# Editing an antibody Fv against a Nocardia phosphopantetheine-binding protein

A helical glutamate, gripped by serine, lysine and arginine from the antibody, marks this site on the Nocardia phosphopantetheine-binding protein. All structures and binding changes here are computed predictions, not observations.

Target: MAGIHEQLTALFVEDLRIERSRITPQTHLVADLGFDSLAFKITLSSIEARFAVKPPEQAAMECTTFDELALLVEECVRAQGVDRSVEPDAG

Starting Fv: VH: EVQLVESGGGVVQPGRSLRLSCAASEFTFSDHSMHWVRQAPGKGLEWVALIKSYAGLKYYADSVKGRFTISRDNSKNTLYLQMNSLRAEDTAVYYCARIKRGNSPGYRGMDVWGQGTTVTVSS VL: EIVMTQSPAFMSATPGDKVNISCKASQDIRGFRNWYQQKPGEAAIFIIQEATTLLPGISPRFSGSGYGTDFTLTINNIESEDAAYYFCLQSSPDSRTFGGGTKVEIK

Structure prediction before any mutation:
Amino acid sequence: MAGIHEQLTALFVEDLRIERSRITPQTHLVADLGFDSLAFKITLSSIEARFAVKPPEQAAMECTTFDELALLVEECVRAQGVDRSVEPDAG
Amino acid sequence: EVQLVESGGGVVQPGRSLRLSCAASEFTFSDHSMHWVRQAPGKGLEWVALIKSYAGLKYYADSVKGRFTISRDNSKNTLYLQMNSLRAEDTAVYYCARIKRGNSPGYRGMDVWGQGTTVTVSS
Amino acid sequence: EIVMTQSPAFMSATPGDKVNISCKASQDIRGFRNWYQQKPGEAAIFIIQEATTLLPGISPRFSGSGYGTDFTLTINNIESEDAAYYFCLQSSPDSRTFGGGTKVEIK
């Protein structure tokens, strides 16, 4: 099973149409990728579809880097106690 | 009224430890990222540490990295700063501060500050 | 590391004056700049968010401007209650840096 960082990278590439080369753990969501409030809301909808979690919007918008967003998703998955319910290809 | 109250300051010798506490009330503590900021006597403000509201992410100023640990206990609405290997230059009033919530992405300011607790490190 | 240079360190003003406080960042941080007011013996108060946005409850005599590395806090029609220290703050992904502060006195 692909890790959360790998699955979130796939989400960014496939759902948000962001080039793979622009995505590193240190990639800045606002400054490098131009995320605005709408981009965050779209991303959260895709996260819910792929990971079956609903990260709080406030926490997601405080995320600075790709790594921080991935860690938020990972914590949300762990908090539901259903880590194996998230399928790698559910996209 | 939203409040933050620091405690645990005191006078200590160099090399010793202190733990500061910040009690939060009248807001949902777990929703907010939190800072520690200090102010040496007669000097300006210096950021010390940040703990994010999620994922346990922690960031430190270079001057304290490796010596100080920020932590939180959401069940007690309390923020902590463990200060080890204290030095004379750590002498300051220490404030805890809450990061403002908002509906837009980006770095937000510290909208609520405590009254501060004084730490004096002297031989 | 980002360095914030704030000037002047001290100013004296007469009621009714327009005053400007300048901050210069060592790197362009694209609008993540905050301003704080601190009266003696008190905690700081957040007055300007993201360079230009006035916080609720703050007098409209305060305004912020700037882009890139240079940004300014302006106090129009200064009043005796505005005597305080003023600090700029800049945020980067993993750090926060305050300016050195400006003490404003009112004659």

Numbering is sequential along each chain. Binder residues are labelled heavy or light; the rest are the target's. That glutamate is E62, met by heavy S33, K52 and R108. Nearby, E68 engages heavy K52 and Y59, while heavy P105 rests against V30 and F40. The template is the best design so far, initially this Fv.

## Heavy D31->Q and R101->Y

This mutant versus the template is a predicted tie. Heavy Y101 keeps the arginine's contact with Q58 and adds E62, to no apparent benefit. Heavy position 31 has no stable contact either way.

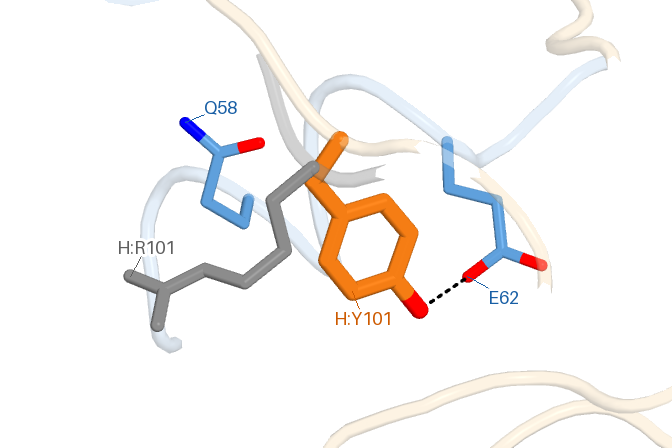
Heavy R101->Y is shown with the old side chain gray, the new one orange, and target Q58 and E62 blue. The close-ups each come from a single predicted structure, whose polar contacts are dashed; the text follows the consensus of the predictions, so the two can differ.

## Heavy S33->N, L57->G and R101->T

The binder bearing these edits is predicted to stick far worse than the template. The original residues hydrogen-bond to E62, cover E68 and L71, and touch Q58, respectively. The mutant cannot be placed reliably, so its contacts offer no explanation.

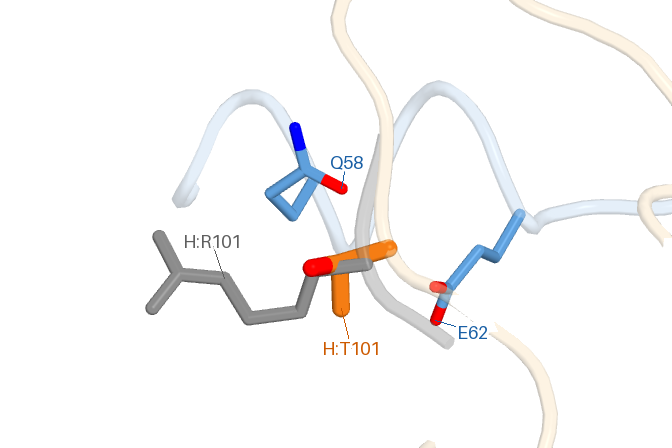
Heavy R101->T is shown beside Q58 and E62.

## Heavy K100->L and R101->Y

With these edits included, predicted binding tracks the template closely. Heavy position 100 makes no lasting contact as either residue, and heavy Y101 leans on Q58 as arginine does, suggesting these positive charges are dispensable.

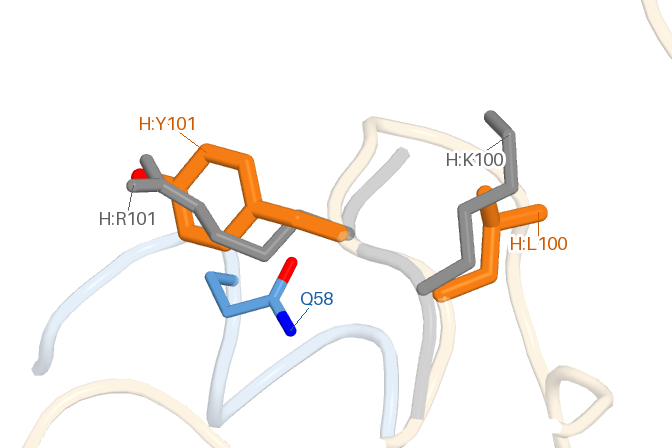
Heavy R101->Y and K100->L are shown with Q58.

## Heavy Y54->F and R101->Y

When this pair enters the template, predicted binding improves, and both edits carry forward. Heavy Y54 touches L72, whereas phenylalanine also reaches A59 and C63. Heavy Y101 still meets Q58. Shedding a hydroxyl plausibly settles the ring into that nonpolar patch. The earlier ties with heavy Y101 support this reading, though neither edit is tested alone.

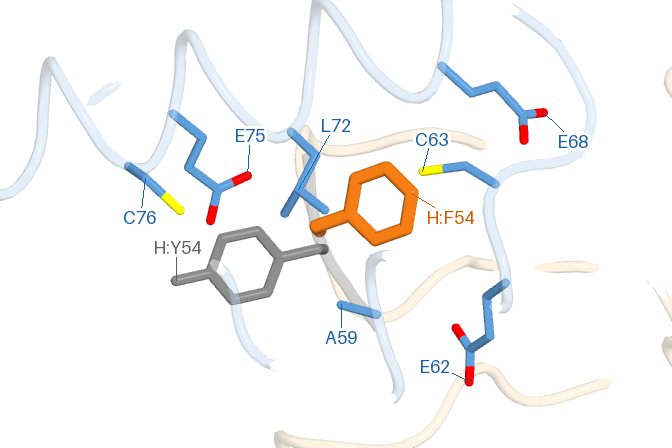
Heavy Y54->F is shown among A59, C63, L72 and their neighbors.

## Heavy D31->Q, light F32->Y and light T53->K

Against the template, the predicted advantage goes to the mutant, which replaces it. The contacts do not explain why. Light F32 lies against V30 and A31, while tyrosine only grazes V30, and heavy N103 loses its backbone hydrogen bond to S37. Neither of the other edited positions steadily engages the target.

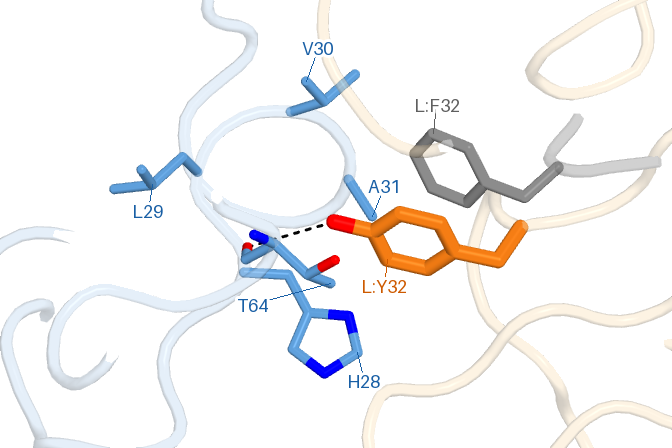
Light F32->Y is shown near H28, V30 and A31.

## Heavy S33->N and N103->M

This mutant is expected to hold the target far more weakly than the template does. Heavy N33 keeps serine's hydrogen bond to E62 and presses against it, while heavy position 103 remains marginal near S37 and M61. Elsewhere, heavy F54 loses A59, heavy G102 loses Q58 and heavy P105 loses V30. Added bulk may shift the loops.

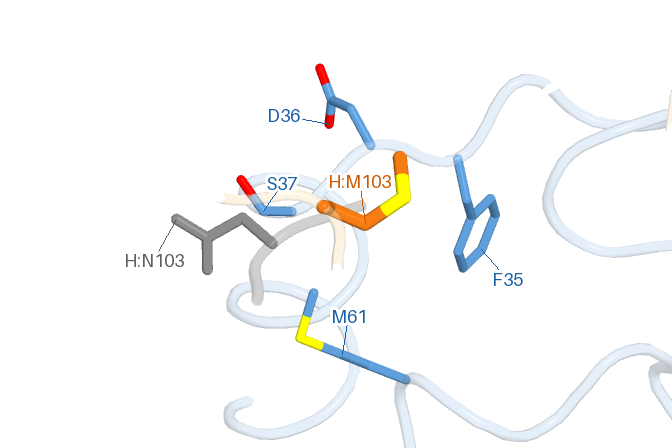
Heavy N103->M is shown near F35, S37 and M61, with the old binder laid onto the new pose.

## Heavy S53->D, Y59->R and G106->V

As long as it carries these edits, the binder is predicted to fall far short of the template. Heavy R59 turns tyrosine's hydrogen bond with E68 into a salt bridge, but heavy V106 loses glycine's backbone bond to M61 and merely brushes V30. Heavy D53 puts an acid near E62. Backbone strain or charge repulsion could outweigh the new bridge.

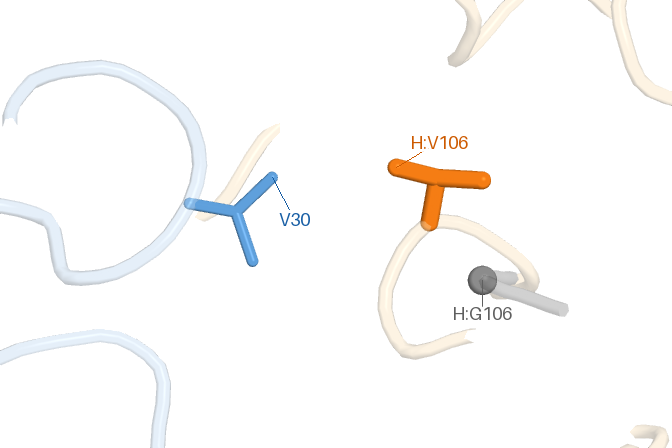
Heavy G106->V is shown beside V30, with the old binder laid onto the new pose.

## Heavy Y59->F and P105->D

Introducing this pair greatly weakens modelled binding. Heavy F59 lacks the hydroxyl that bonds to E68. Heavy P105 nestles among V30, D36, F40 and M61, whereas aspartate hardly reaches V30. A carboxylate probably suits this greasy patch with its acidic neighbor poorly, but either edit could contribute.

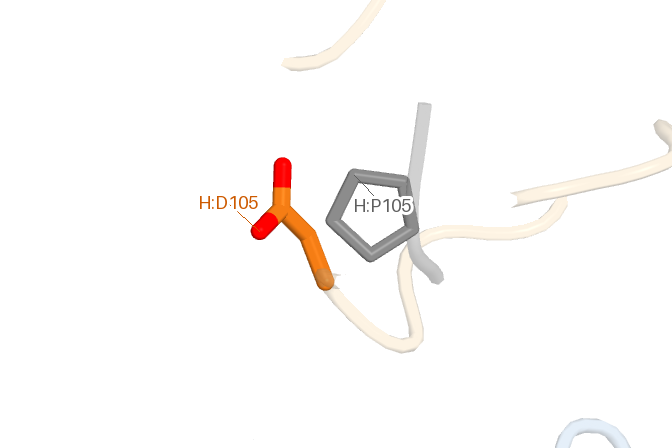
Heavy P105->D is shown with the old binder laid onto the new pose and no target residue close enough to draw.

## Heavy K52->Y, heavy P105->D and light Y32->T

Mutant versus template gives a large predicted advantage to the template. The edits remove the lysine that bridges to E68, the proline against F40 and a ring skimming V30. No trustworthy pose emerges, so the cause stays uncertain.

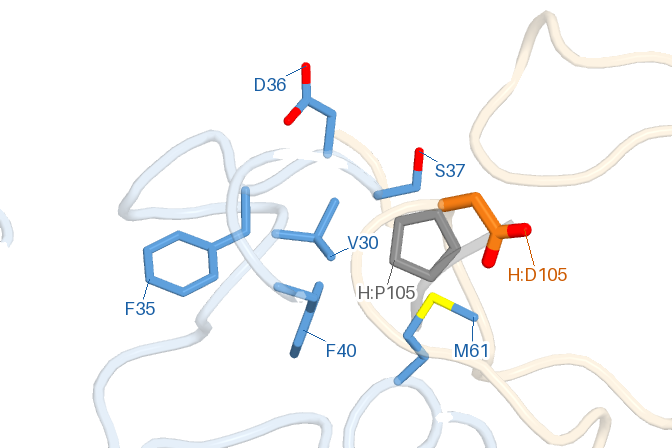
Heavy P105->D is shown near V30, D36, F40 and M61, with the mutant laid onto the template's pose.

## Heavy S33->G and P105->R

The binder with these edits sticks less well than the template in the prediction. Heavy G33 bonds to E62 through its backbone in place of serine's hydroxyl. Heavy R105 only skirts the proline's patch, and heavy G102 loses its bond to Q58. Even beside acidic D36, a flexible cation seems a poor substitute for a compact ring.

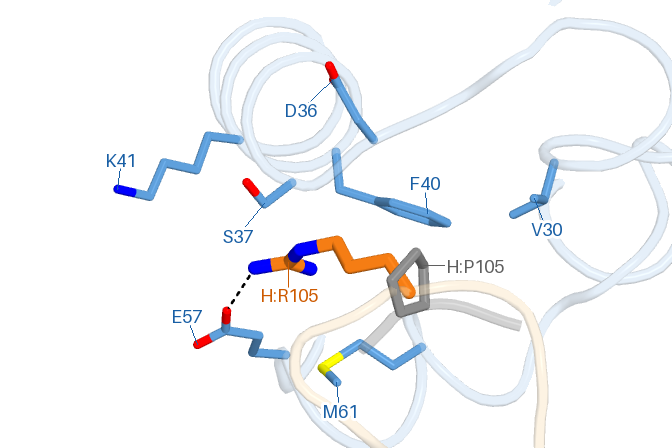
Heavy P105->R is shown near V30, D36, F40 and M61.

## Heavy K52->L and G106->S

With these edits in place, the binder is expected to underperform the template badly. Leucine cannot reproduce heavy K52's salt bridge to E68 or its hydrogen bond to the E62 backbone, and serine may disturb heavy G106's pairing with M61. Both explanations are tentative because the mutant has no dependable pose.

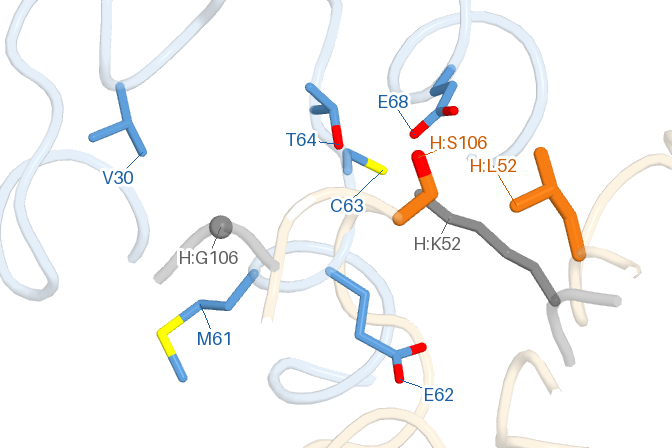
Heavy K52->L and G106->S are shown near M61, E62 and E68, with the mutant laid onto the template's pose.

## Heavy K100->L and Y101->Q

Once these edits are introduced, computed binding improves, making this mutant the template. Heavy Q101 meets Q58 as tyrosine does, and heavy L100, like the lysine, has no steady partner. Heavy Y107 gains T64 and light R30 gains A31, while heavy R108 loses its packing against E62, so the benefit may be indirect.

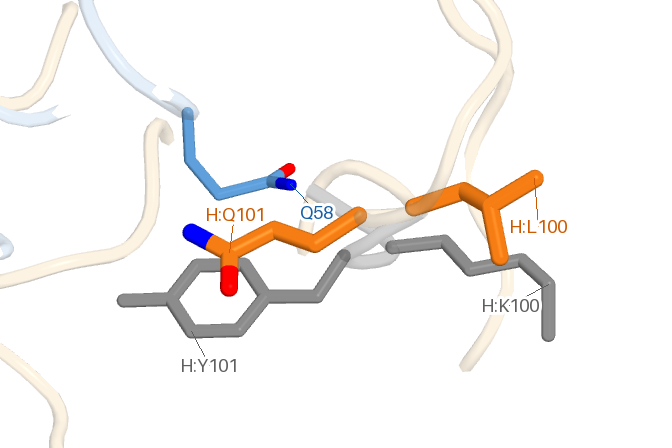
Heavy Y101->Q and K100->L are shown with Q58.

## Heavy S53->G and L57->Q

Set against this mutant, the template has a large predicted advantage. Heavy position 53 grazes E62 either way, and heavy Q57 keeps leucine's contact with E68 while adding L71. However, heavy F54 loses C63 and heavy A55 loses its backbone bond to E75, suggesting that CDR-H2 sits less well.

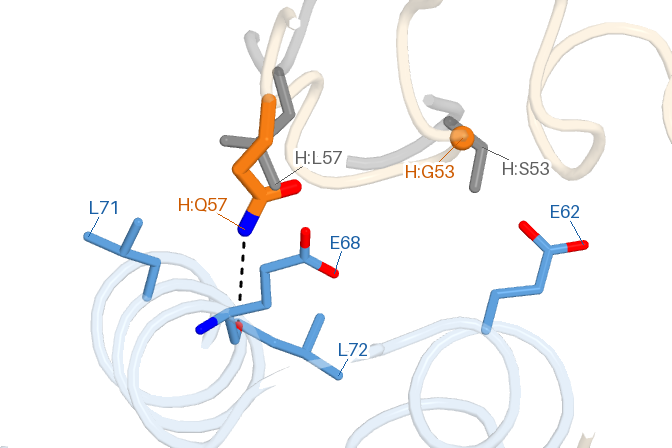
Heavy L57->Q and S53->G are shown with E62, E68, L71 and L72.

## Heavy Q101->Y and light G31->S

The Fv bearing this pair is predicted to bind worse than the template. Heavy position 101 keeps Q58, and light position 31 still lacks a stable contact. Neighboring light R30 loses its salt bridge to D32, and heavy P105 loses V30. This fits a preference for heavy Q101, although the light edit could be responsible.

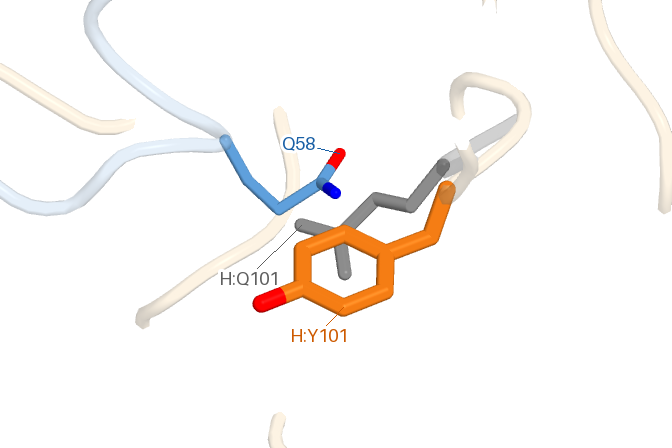
Heavy Q101->Y is shown beside Q58.

## Heavy Y59->W, I99->F and Q101->Y

With these edits included, modelled binding trails the template by far. Heavy W59 loses the hydrogen bond to E68, and heavy F99 gives up isoleucine's contact with E62. Heavy Y101 extends from Q58 to M61 and E62, but the backbone bonds of heavy G102 and G106 disappear. The larger rings may displace CDR-H3.

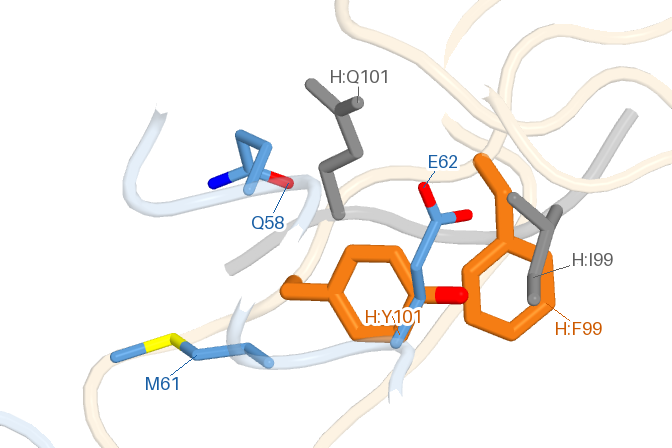
Heavy Q101->Y and I99->F are shown with Q58, M61 and E62.

## Heavy Y59->W, heavy G106->S and light A51->I

When these edits enter the template, predicted binding weakens. At heavy positions 59 and 106, hydrogen bonds to E68 and M61 respectively fade to glancing contacts, and either loss could matter. Light position 51 has no steady contact before or after.

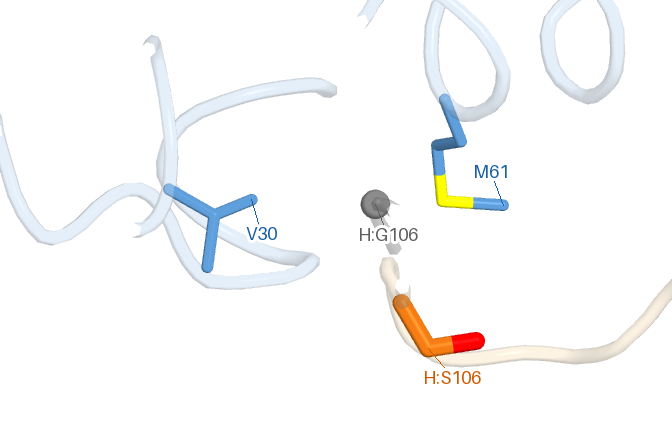
Heavy G106->S is shown beside V30 and M61.

## What this target wants from a binder

The best design is the template established by heavy K100->L and Y101->Q. Relative to the start it carries heavy D31->Q, Y54->F, K100->L and R101->Q, plus light F32->Y and T53->K. Its interface is confidently modelled, and its predicted binding is far better than the starting Fv's.

Final Fv: VH: EVQLVESGGGVVQPGRSLRLSCAASEFTFSQHSMHWVRQAPGKGLEWVALIKSFAGLKYYADSVKGRFTISRDNSKNTLYLQMNSLRAEDTAVYYCARILQGNSPGYRGMDVWGQGTTVTVSS VL: EIVMTQSPAFMSATPGDKVNISCKASQDIRGYRNWYQQKPGEAAIFIIQEATKLLPGISPRFSGSGYGTDFTLTINNIESEDAAYYFCLQSSPDSRTFGGGTKVEIK

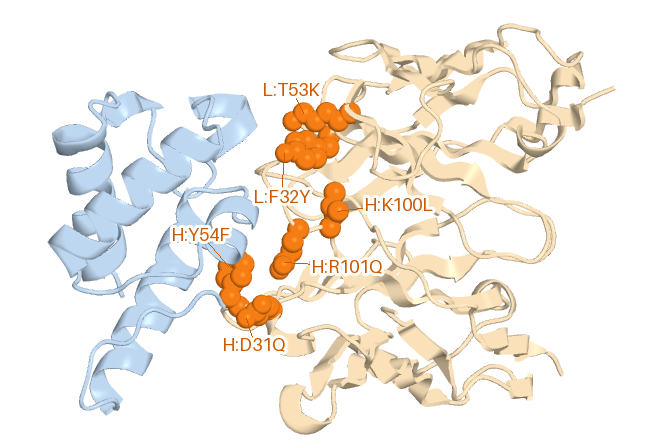
The final complex shows the target pale blue, the binder pale orange and the changed side chains as orange spheres.

Because the edits come in groups, preferences at single positions are inferences. The predictions favor precise polar partners for the glutamates: a small serine at heavy 33 for E62, and lysine at heavy 52 with tyrosine at heavy 59 for E68. They favor nonpolar rings for the greasy patches, with heavy F54 against A59, C63 and L72, and heavy P105 against V30, F40 and M61. Around these, they favor keeping aliphatic heavy L57 and I99, polar heavy Q101, and heavy G102 and G106, whose backbones bond to Q58 and M61.

They disfavor charge at heavy 105, replacing heavy K52, losing heavy Y59's hydroxyl, and adding a side chain at heavy 106. Extra contacts at an edited position seem to count for little when the surrounding loop loses its backbone hydrogen bonds to the target.